An arginine on a helix near the N-terminus of a DUF559 domain-containing protein from Deinococcus offers a binder two kinds of surface: a charged tip and an aliphatic stem. Around it lie a histidine, a basic loop and several helical leucines, which form the site addressed here by a 122-residue nanobody. All structures and outcomes described are computed predictions, with no measured affinity behind them.

The target sequence is: MTPEEALLWRHLRGKKLGVSFRRQEPMGRYVADFVCYEQSLVIELDGSQHLNSEADRQRDADMAEHGFETLRFWNHEIRNNLSGVLERIQQTLEARGEL

The starting nanobody sequence is: QVQLVESGGGLVQPGGSLRLSCAASGFNFSNALMTWVRQAPGKGPEWIADINILGYTLRDDSTKGRFTISRDNAKNTLYLQMTSLKPEDTALYYCTALGFDDSPSGRLIEYRGPGTQVTVSS

Backbone model:
């Protein structure tokens, strides 16, 4: 688990945003960095070397078929704009739960 | 230089209340996850509560809701409101700060204060 994933987890764990997340969660043949089952939200953190866009499209399509939305963030966003990352996660959770 | 300075400890009778403060300087307080930890003599450190940069909190169930963590980003200060204190709450209380520094390639940093003593005794 990267330092960025570890830091984000500390901000999400314990239902801090009102919902439960799991980390490094097996979902079929994929492993999600973070998932909220309650609102069907997957969060993926990507390093600057992430290049596999076709596999990502298939993964996201497979997840979307089962109702999961995927949010992707660069590691540098965690480092440099964590408040923005958390706000976007919170807004997405609210939209999906219509709260 | 990074500094965390706790205050507000002291001797209090059972059932009493205390408000602990942790004054921070030398880093971006508003971007740090802040934590209260306590350590009684002969015991390991015990995590009490943390508060993230949006103000959301997680508290340890063992305190049964008697302790409330909060932060004031304008004053660079973390608080712990303690109520219904018991002798078993006697410990050194210190804060920690976790976050990346301000540089574009900053490192993940954890800082700890020296602590403030809380003693609950008749």
């Amino acid at each position: 688990m990267t330092p960025e994933e570890a830091l984000l987890w500390r901000h999400l764990r314990g239902k801090k945003l009102g919902v439960s997340f799991r980390r490094q969660e097996p979902m079929g043949r994929y492993v999600a960095d973070f998932v909220c089952y309650e609102q069907s939200l997957v969060i993926e953190l990507d390093g600057s070397q992430h290049l596999n866009s076709e596999a990502d499209r298939q993964r996201d399509a497979d997840m979307a078929e089962h109702g999961f939305e995927t949010l992707r963030f660069w590691n540098h966003e965690i480092r440099n704009n964590l408040s923005g990352v958390l706000e976007r996660i919170q807004q997405t959770l609210e939209a999906r739960g219509e709260l | 230089q990074v500094q965390l300075v706790e205050s507000g400890g002291g001797l209090v009778q059972p059932g009493g209340s205390l408000r602990l403060s942790c004054a921070a300087s030398g880093f971006n307080f508003s971007n740090a996850l802040m934590t209260w930890v306590r350590q009684a003599p002969g015991k390991g450190p015990e995590w009490i509560a943390d508060i993230n940069i949006l103000g959301y909190t997680l508290r340890d169930d063992s305190t049964k809701g008697r302790f409330t963590i909060s932060r004031d980003n304008a004053k660079n200060t973390l608080y712990l409101q303690m109520t219904s204190l018991k002798p078993e709450d006697t410990a050194l209380y210190y804060c920690t700060a976790l976050g990346f520094d301000d540089s574009p390639s900053g490192r993940l940093i954890e800082y700890r204060g020296p602590g403030t003593q809380v003693t609950v005794s008749s």

Numbering is sequential along each chain, with no antibody scheme applied. In the starting model, that arginine, R10, lies against binder residues L33 and L98, while binder D50 forms salt bridges with both R10 and target K16. Each trial makes one replacement in the parent sequence, the best design up to that point.

The first trial makes the replacement L33Q in CDR1, where the leucine rests against target R10 and H11. The variant ranks far worse than the parent sequence and is discarded. It cannot be placed reliably on the target, possibly because a polar amide is a poor substitute for hydrocarbon against the arginine stem and histidine ring.

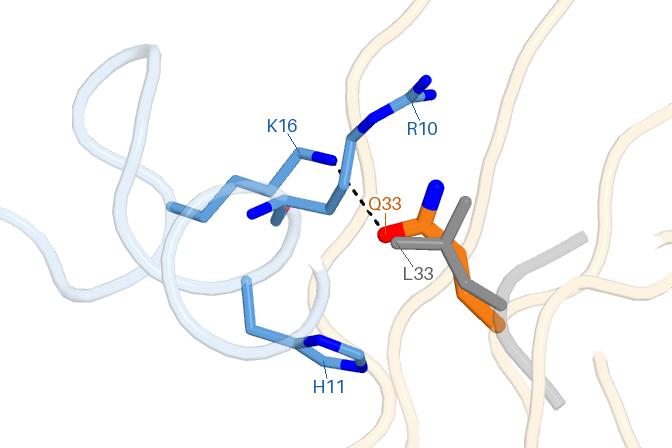
L33Q near target R10, H11 and K16, with the old side chain in gray, the new one in orange and target residues in blue. The close-ups each come from a single predicted structure, whose polar contacts are dashed; the description keeps to bonds found in a majority of the models.

In CDR3, G106Q adds a side chain to a glycine whose backbone hydrogen-bonds to target R79. The modelled interface improves, and this variant becomes the parent sequence. Q106 lies along R79 and hydrogen-bonds to both it and target N80, suggesting that the amide reaches polar partners that glycine cannot fully engage.

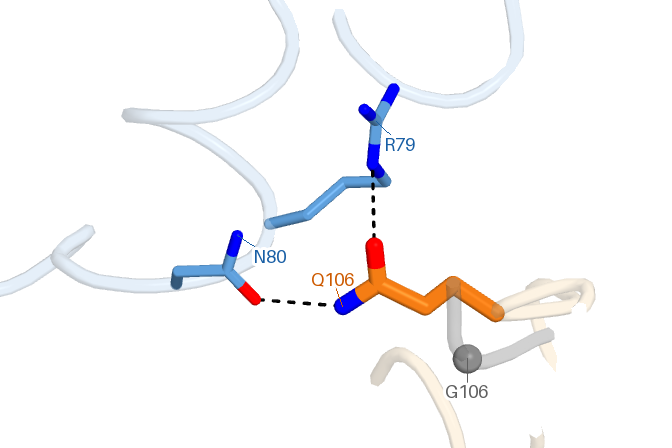
G106Q beside target R79 and N80.

Y56G removes a CDR2 tyrosine that contacts target K16, L17 and Q90 and hydrogen-bonds to Q90. Predicted affinity is much lower, so the parent sequence is unchanged. The glycine only grazes K16, and the lost packing and hydrogen bond may account for the cost in this background.

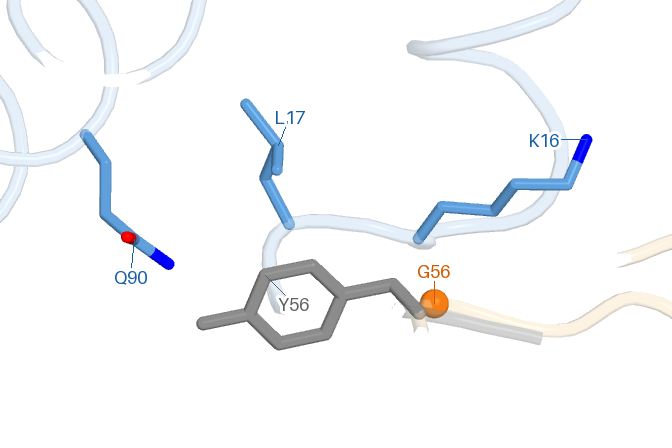
Y56G with target K16, L17 and Q90.

The next trial, T35K, concerns a CDR1 threonine in marginal contact with target R10. It comes out far behind in the prediction and is dropped. No dependable binding geometry emerges; a long, positive side chain probably crowds and repels the arginine.

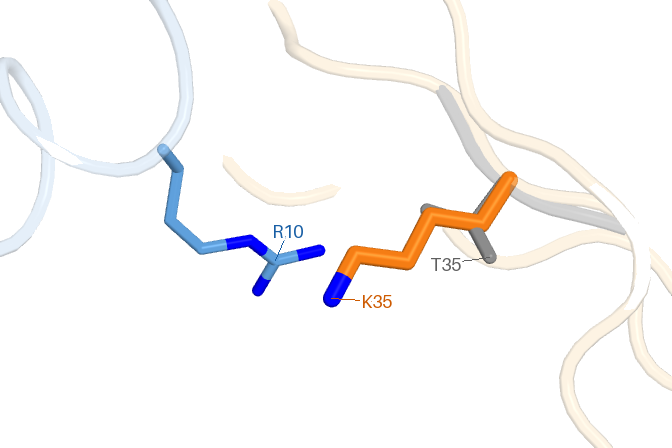
T35K superimposed on the parent's pose, beside target R10.

I53Y replaces the CDR2 isoleucine nestled among target H11, L82, S83 and L86. The modelled interface deteriorates sharply, and isoleucine stays. The binder's position becomes uncertain, perhaps because this largely nonpolar recess cannot accommodate a phenol ring.

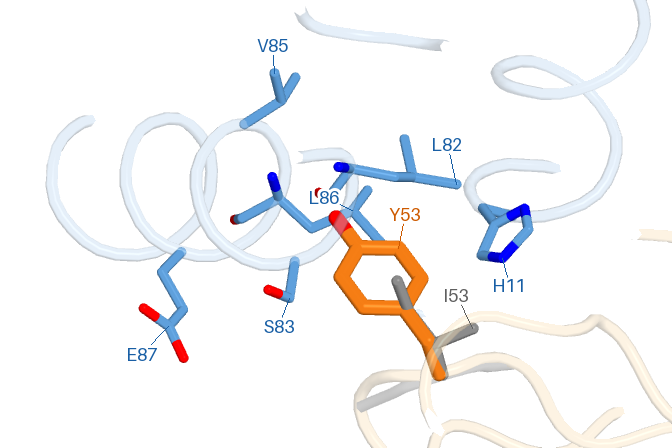
I53Y overlaid on the parent's pose, with target H11, L82, S83, V85, L86 and E87.

Q106E exchanges amide for carboxylate at the binder residue that hydrogen-bonds to target R79 and N80. The variant ranks far worse and is set aside. It yields no trustworthy complex, although an acid might seem suited to a neighbouring arginine. One possibility is that the site needs the hydrogen-bond donor that glutamine has and glutamate lacks.

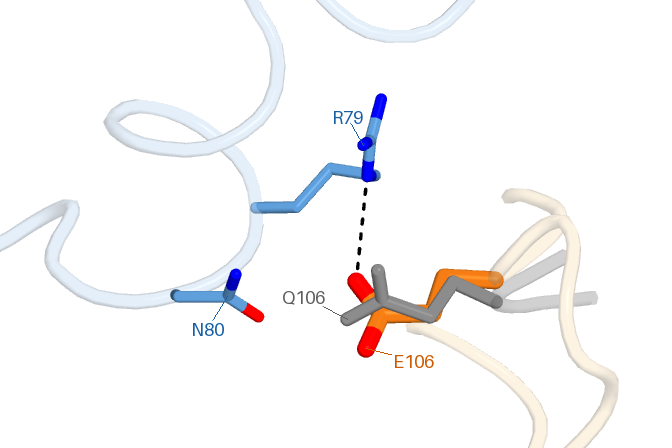
Q106E next to target R79 and N80.

L98D places an acid in CDR3 where leucine lies against target L7 and R10. This replacement is predicted to diminish binding greatly and is not kept. The model settles on no reliable arrangement, which suggests that any attraction to R10 fails to repay the loss of nonpolar contact and the burial of a charge.

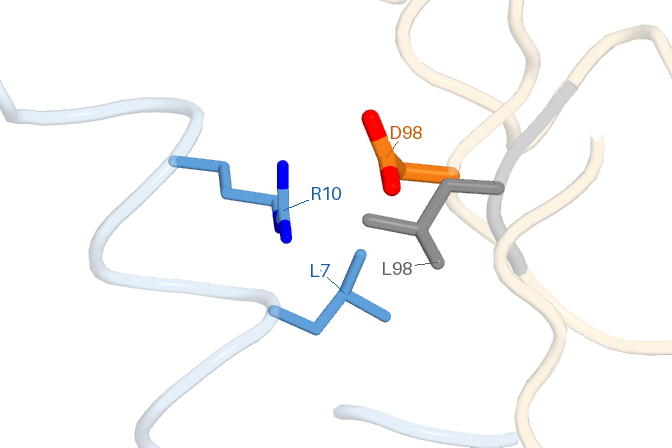
L98D with target L7 and R10.

I53V shortens by one carbon the binder side chain that meets target H11, L82, S83 and L86. Predicted affinity is far lower, and the parent sequence stands. Valine keeps the other partners but no longer reaches L86, while binder L54 and L58 gain contacts with target S83 and K16, respectively. Together with the tyrosine result, this points to a recess with a narrow tolerance for size.

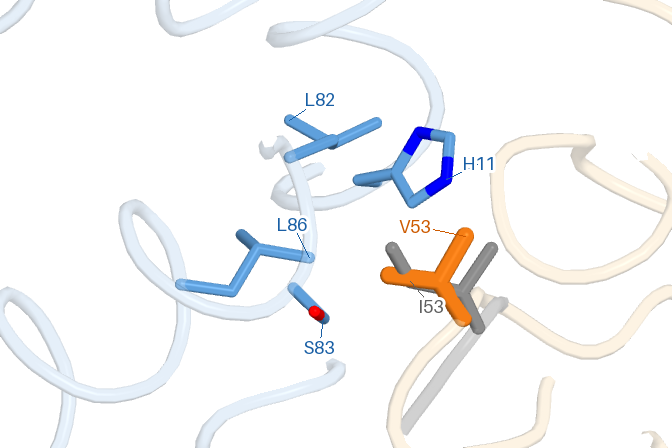
I53V among target H11, L82, S83 and L86.

L33G deletes the binder side chain that covers target R10 and H11. The variant falls far behind in the prediction and is rejected. Its placement is unresolved, as with glutamine, so the shared cause is plausibly the loss of leucine's nonpolar surface.

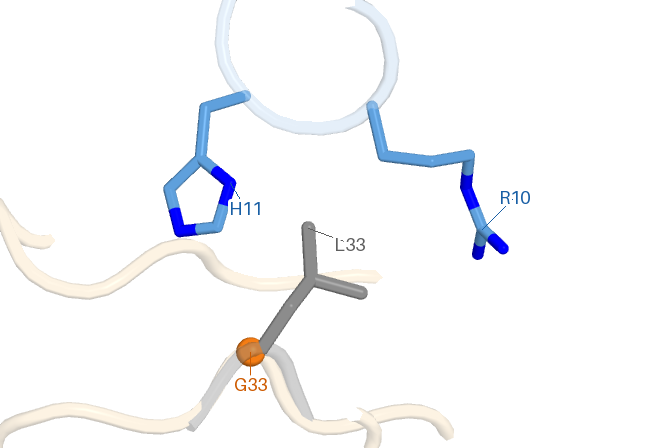
L33G laid onto the parent's pose, near target R10 and H11.

In CDR2, N52V alters an asparagine that hydrogen-bonds to the backbone of target H11 and contacts both H11 and K16. The modelled interface deteriorates severely, so asparagine is retained. No convincing bound structure results, probably in part because a valine side chain cannot supply that hydrogen bond.

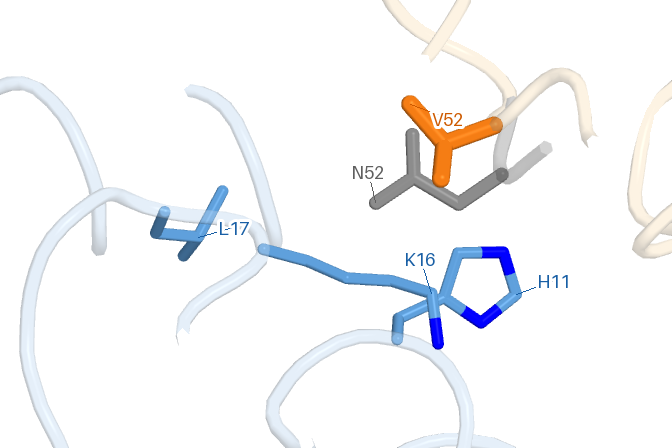
N52V with target H11, K16 and L17.

L58D puts an acid in place of a CDR2 leucine that, in the current parent, leans on target R13 and G14. The replacement is predicted to boost binding strongly and joins G106Q in the parent sequence. D58 forms a salt bridge with R13 and contacts G14 and K16. A carboxylate likely complements this basic target loop better than a hydrocarbon does.

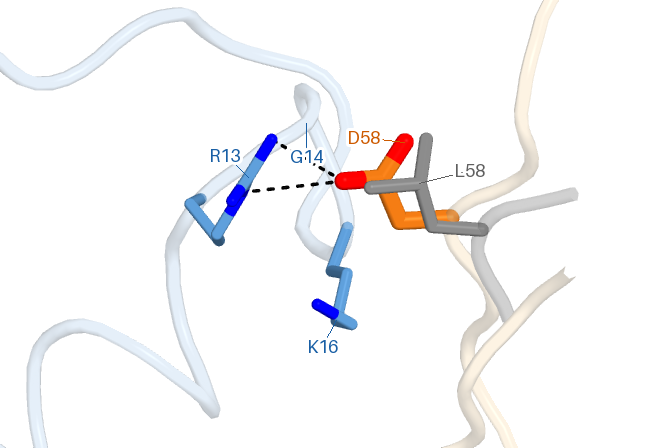
L58D beside target R13, G14 and K16.

L108D makes the same exchange in CDR3, where the leucine now touches target P3 and L7. This variant ranks far worse and is not carried forward. It has no well-defined position on the target. Proline and leucine offer an acid no compensating charge, which may explain the contrast with binder position 58.

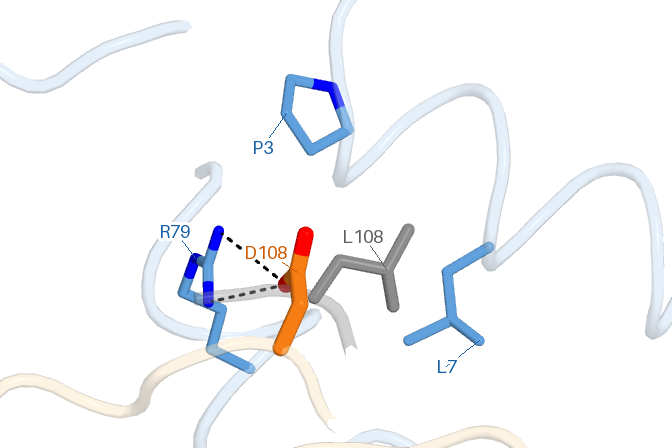
L108D near target P3, L7 and R79.

Y56G is now made in the parent carrying D58, where the tyrosine still contacts target K16, L17 and Q90 and hydrogen-bonds to Q90. The variant comes out ahead in the prediction and becomes the parent sequence. Glycine again only brushes K16, so its contacts do not explain the reversal. The two backgrounds differ only at position 58, and D58 may secure CDR2 well enough to make the tyrosine dispensable.

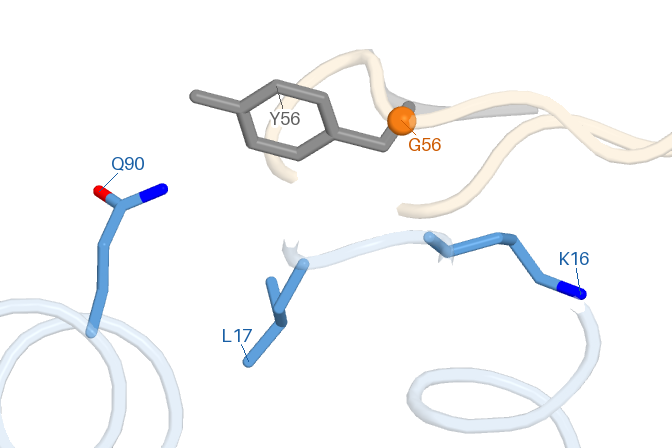
Y56G shown with target K16, L17 and Q90.

E110R reverses the charge of a CDR3 glutamate just within reach of target R10. Predicted affinity is much lower, and glutamate stays. The new arginine sits close to R10, and a hydrogen bond that binder T35 makes to R10 in the current parent disappears. Repulsion between the like charges probably disturbs the target arginine.

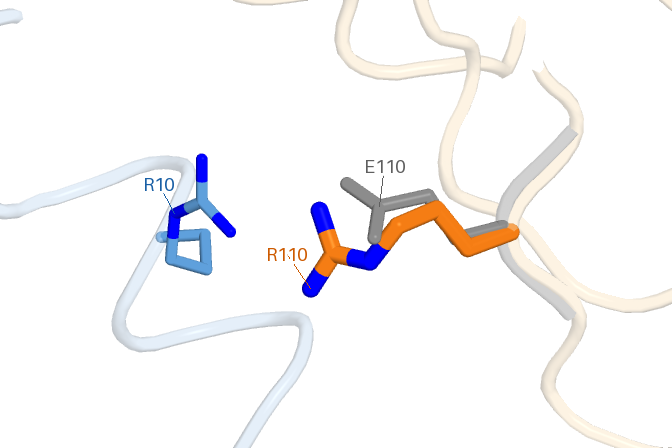
E110R beside target R10.

L33T introduces a small, branched, polar residue where the binder leucine meets target R10 and H11. The modelled interface deteriorates greatly, leaving the parent sequence as it is. The complex again cannot be modelled with confidence. Glutamine, glycine and threonine all appear to lack the hydrophobic bulk this position calls for.

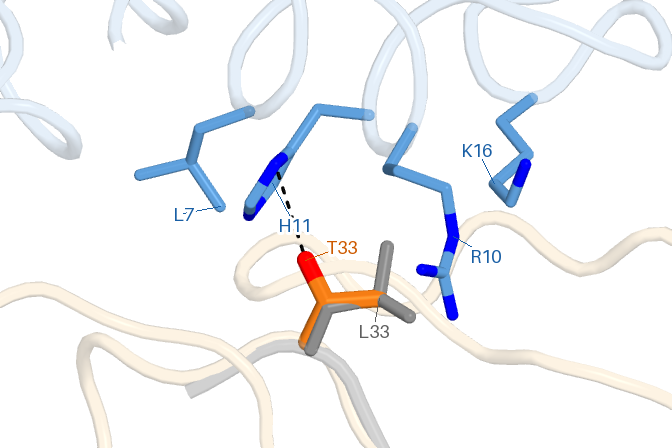
L33T with target L7, R10, H11 and K16.

F100V replaces the CDR3 ring that spans target P3, E4, L7 and R79. The variant ranks worse and is not adopted. Valine touches only R79, and binder Q106 loses its hydrogen bonds to R79 and N80. The ring therefore seems both to bridge two target helices and to help position the rest of CDR3.

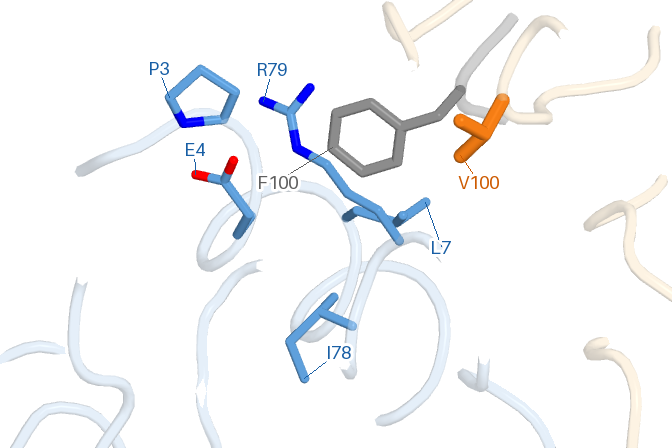
F100V among target P3, E4, L7, I78 and R79.

I53Y is tried in the parent carrying G56 and D58, with the isoleucine still set against target H11, L82, S83 and L86. It is predicted to diminish binding greatly and is discarded. The tyrosine contacts S83 and hydrogen-bonds to target E87 but leaves H11, L82 and L86. Binder N31 gains hydrogen bonds to the backbone of target L82 and S83, while T35 loses its bond to R10. The new polar contacts apparently cannot make up for the vacated recess.

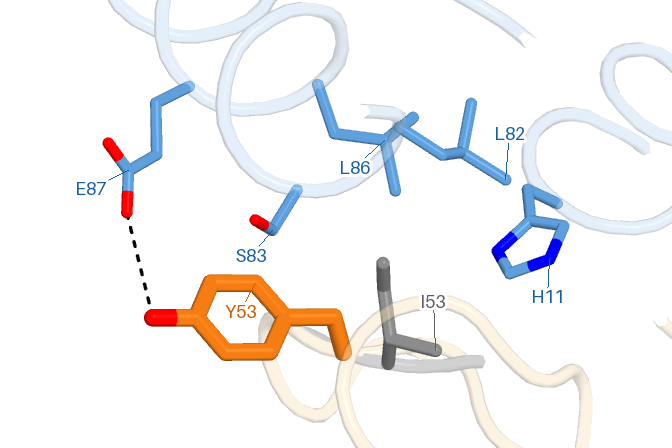
I53Y with target H11, L82, S83, L86 and E87.

The best design overall carries G106Q, L58D and Y56G. It ranks far better than the starting nanobody, and its interface is predicted with confidence.

Its sequence is: QVQLVESGGGLVQPGGSLRLSCAASGFNFSNALMTWVRQAPGKGPEWIADINILGGTDRDDSTKGRFTISRDNAKNTLYLQMTSLKPEDTALYYCTALGFDDSPSQRLIEYRGPGTQVTVSS

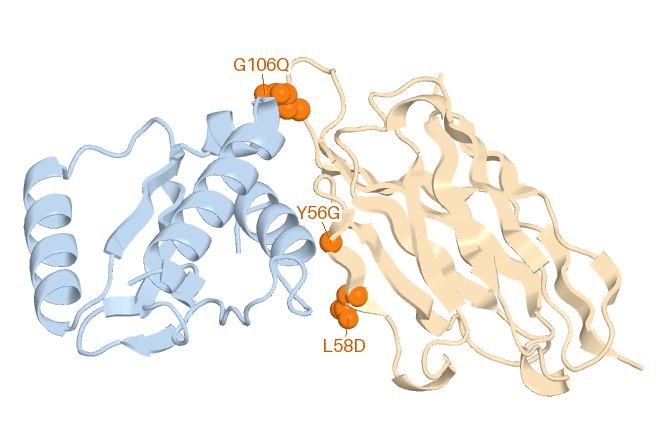
The final complex, with the target in pale blue, the binder in pale orange and the side chains that differ from the start as orange spheres.

The predictions favor a binder that covers the target's helices with closely fitted nonpolar side chains. These are leucine at 33 against R10 and H11, leucines at 98 and 108 around L7, phenylalanine at 100 reaching from P3 to R79, and isoleucine at 53 between H11, L82 and L86. Polar or acidic replacements of these leucines rank poorly, as do smaller residues at 33, 53 and 100 and a larger one at 53.

Around this core, the models favor specific polar partners. Binder D50 pairs with target R10 and K16, T35 hydrogen-bonds to R10, N52 to the backbone of H11, and a neutral amide at 106 to R79 and N80. An acid is preferred at 58, beside the basic loop, although the final model shows it against G14 and K16 without the salt bridge to R13. That preference is local, since acids at 98, 106 and 108 are strongly disfavored, as are positive charges near R10 at 35 and 110. Position 56 depends on its background, with glycine ranking above tyrosine only once D58 is present.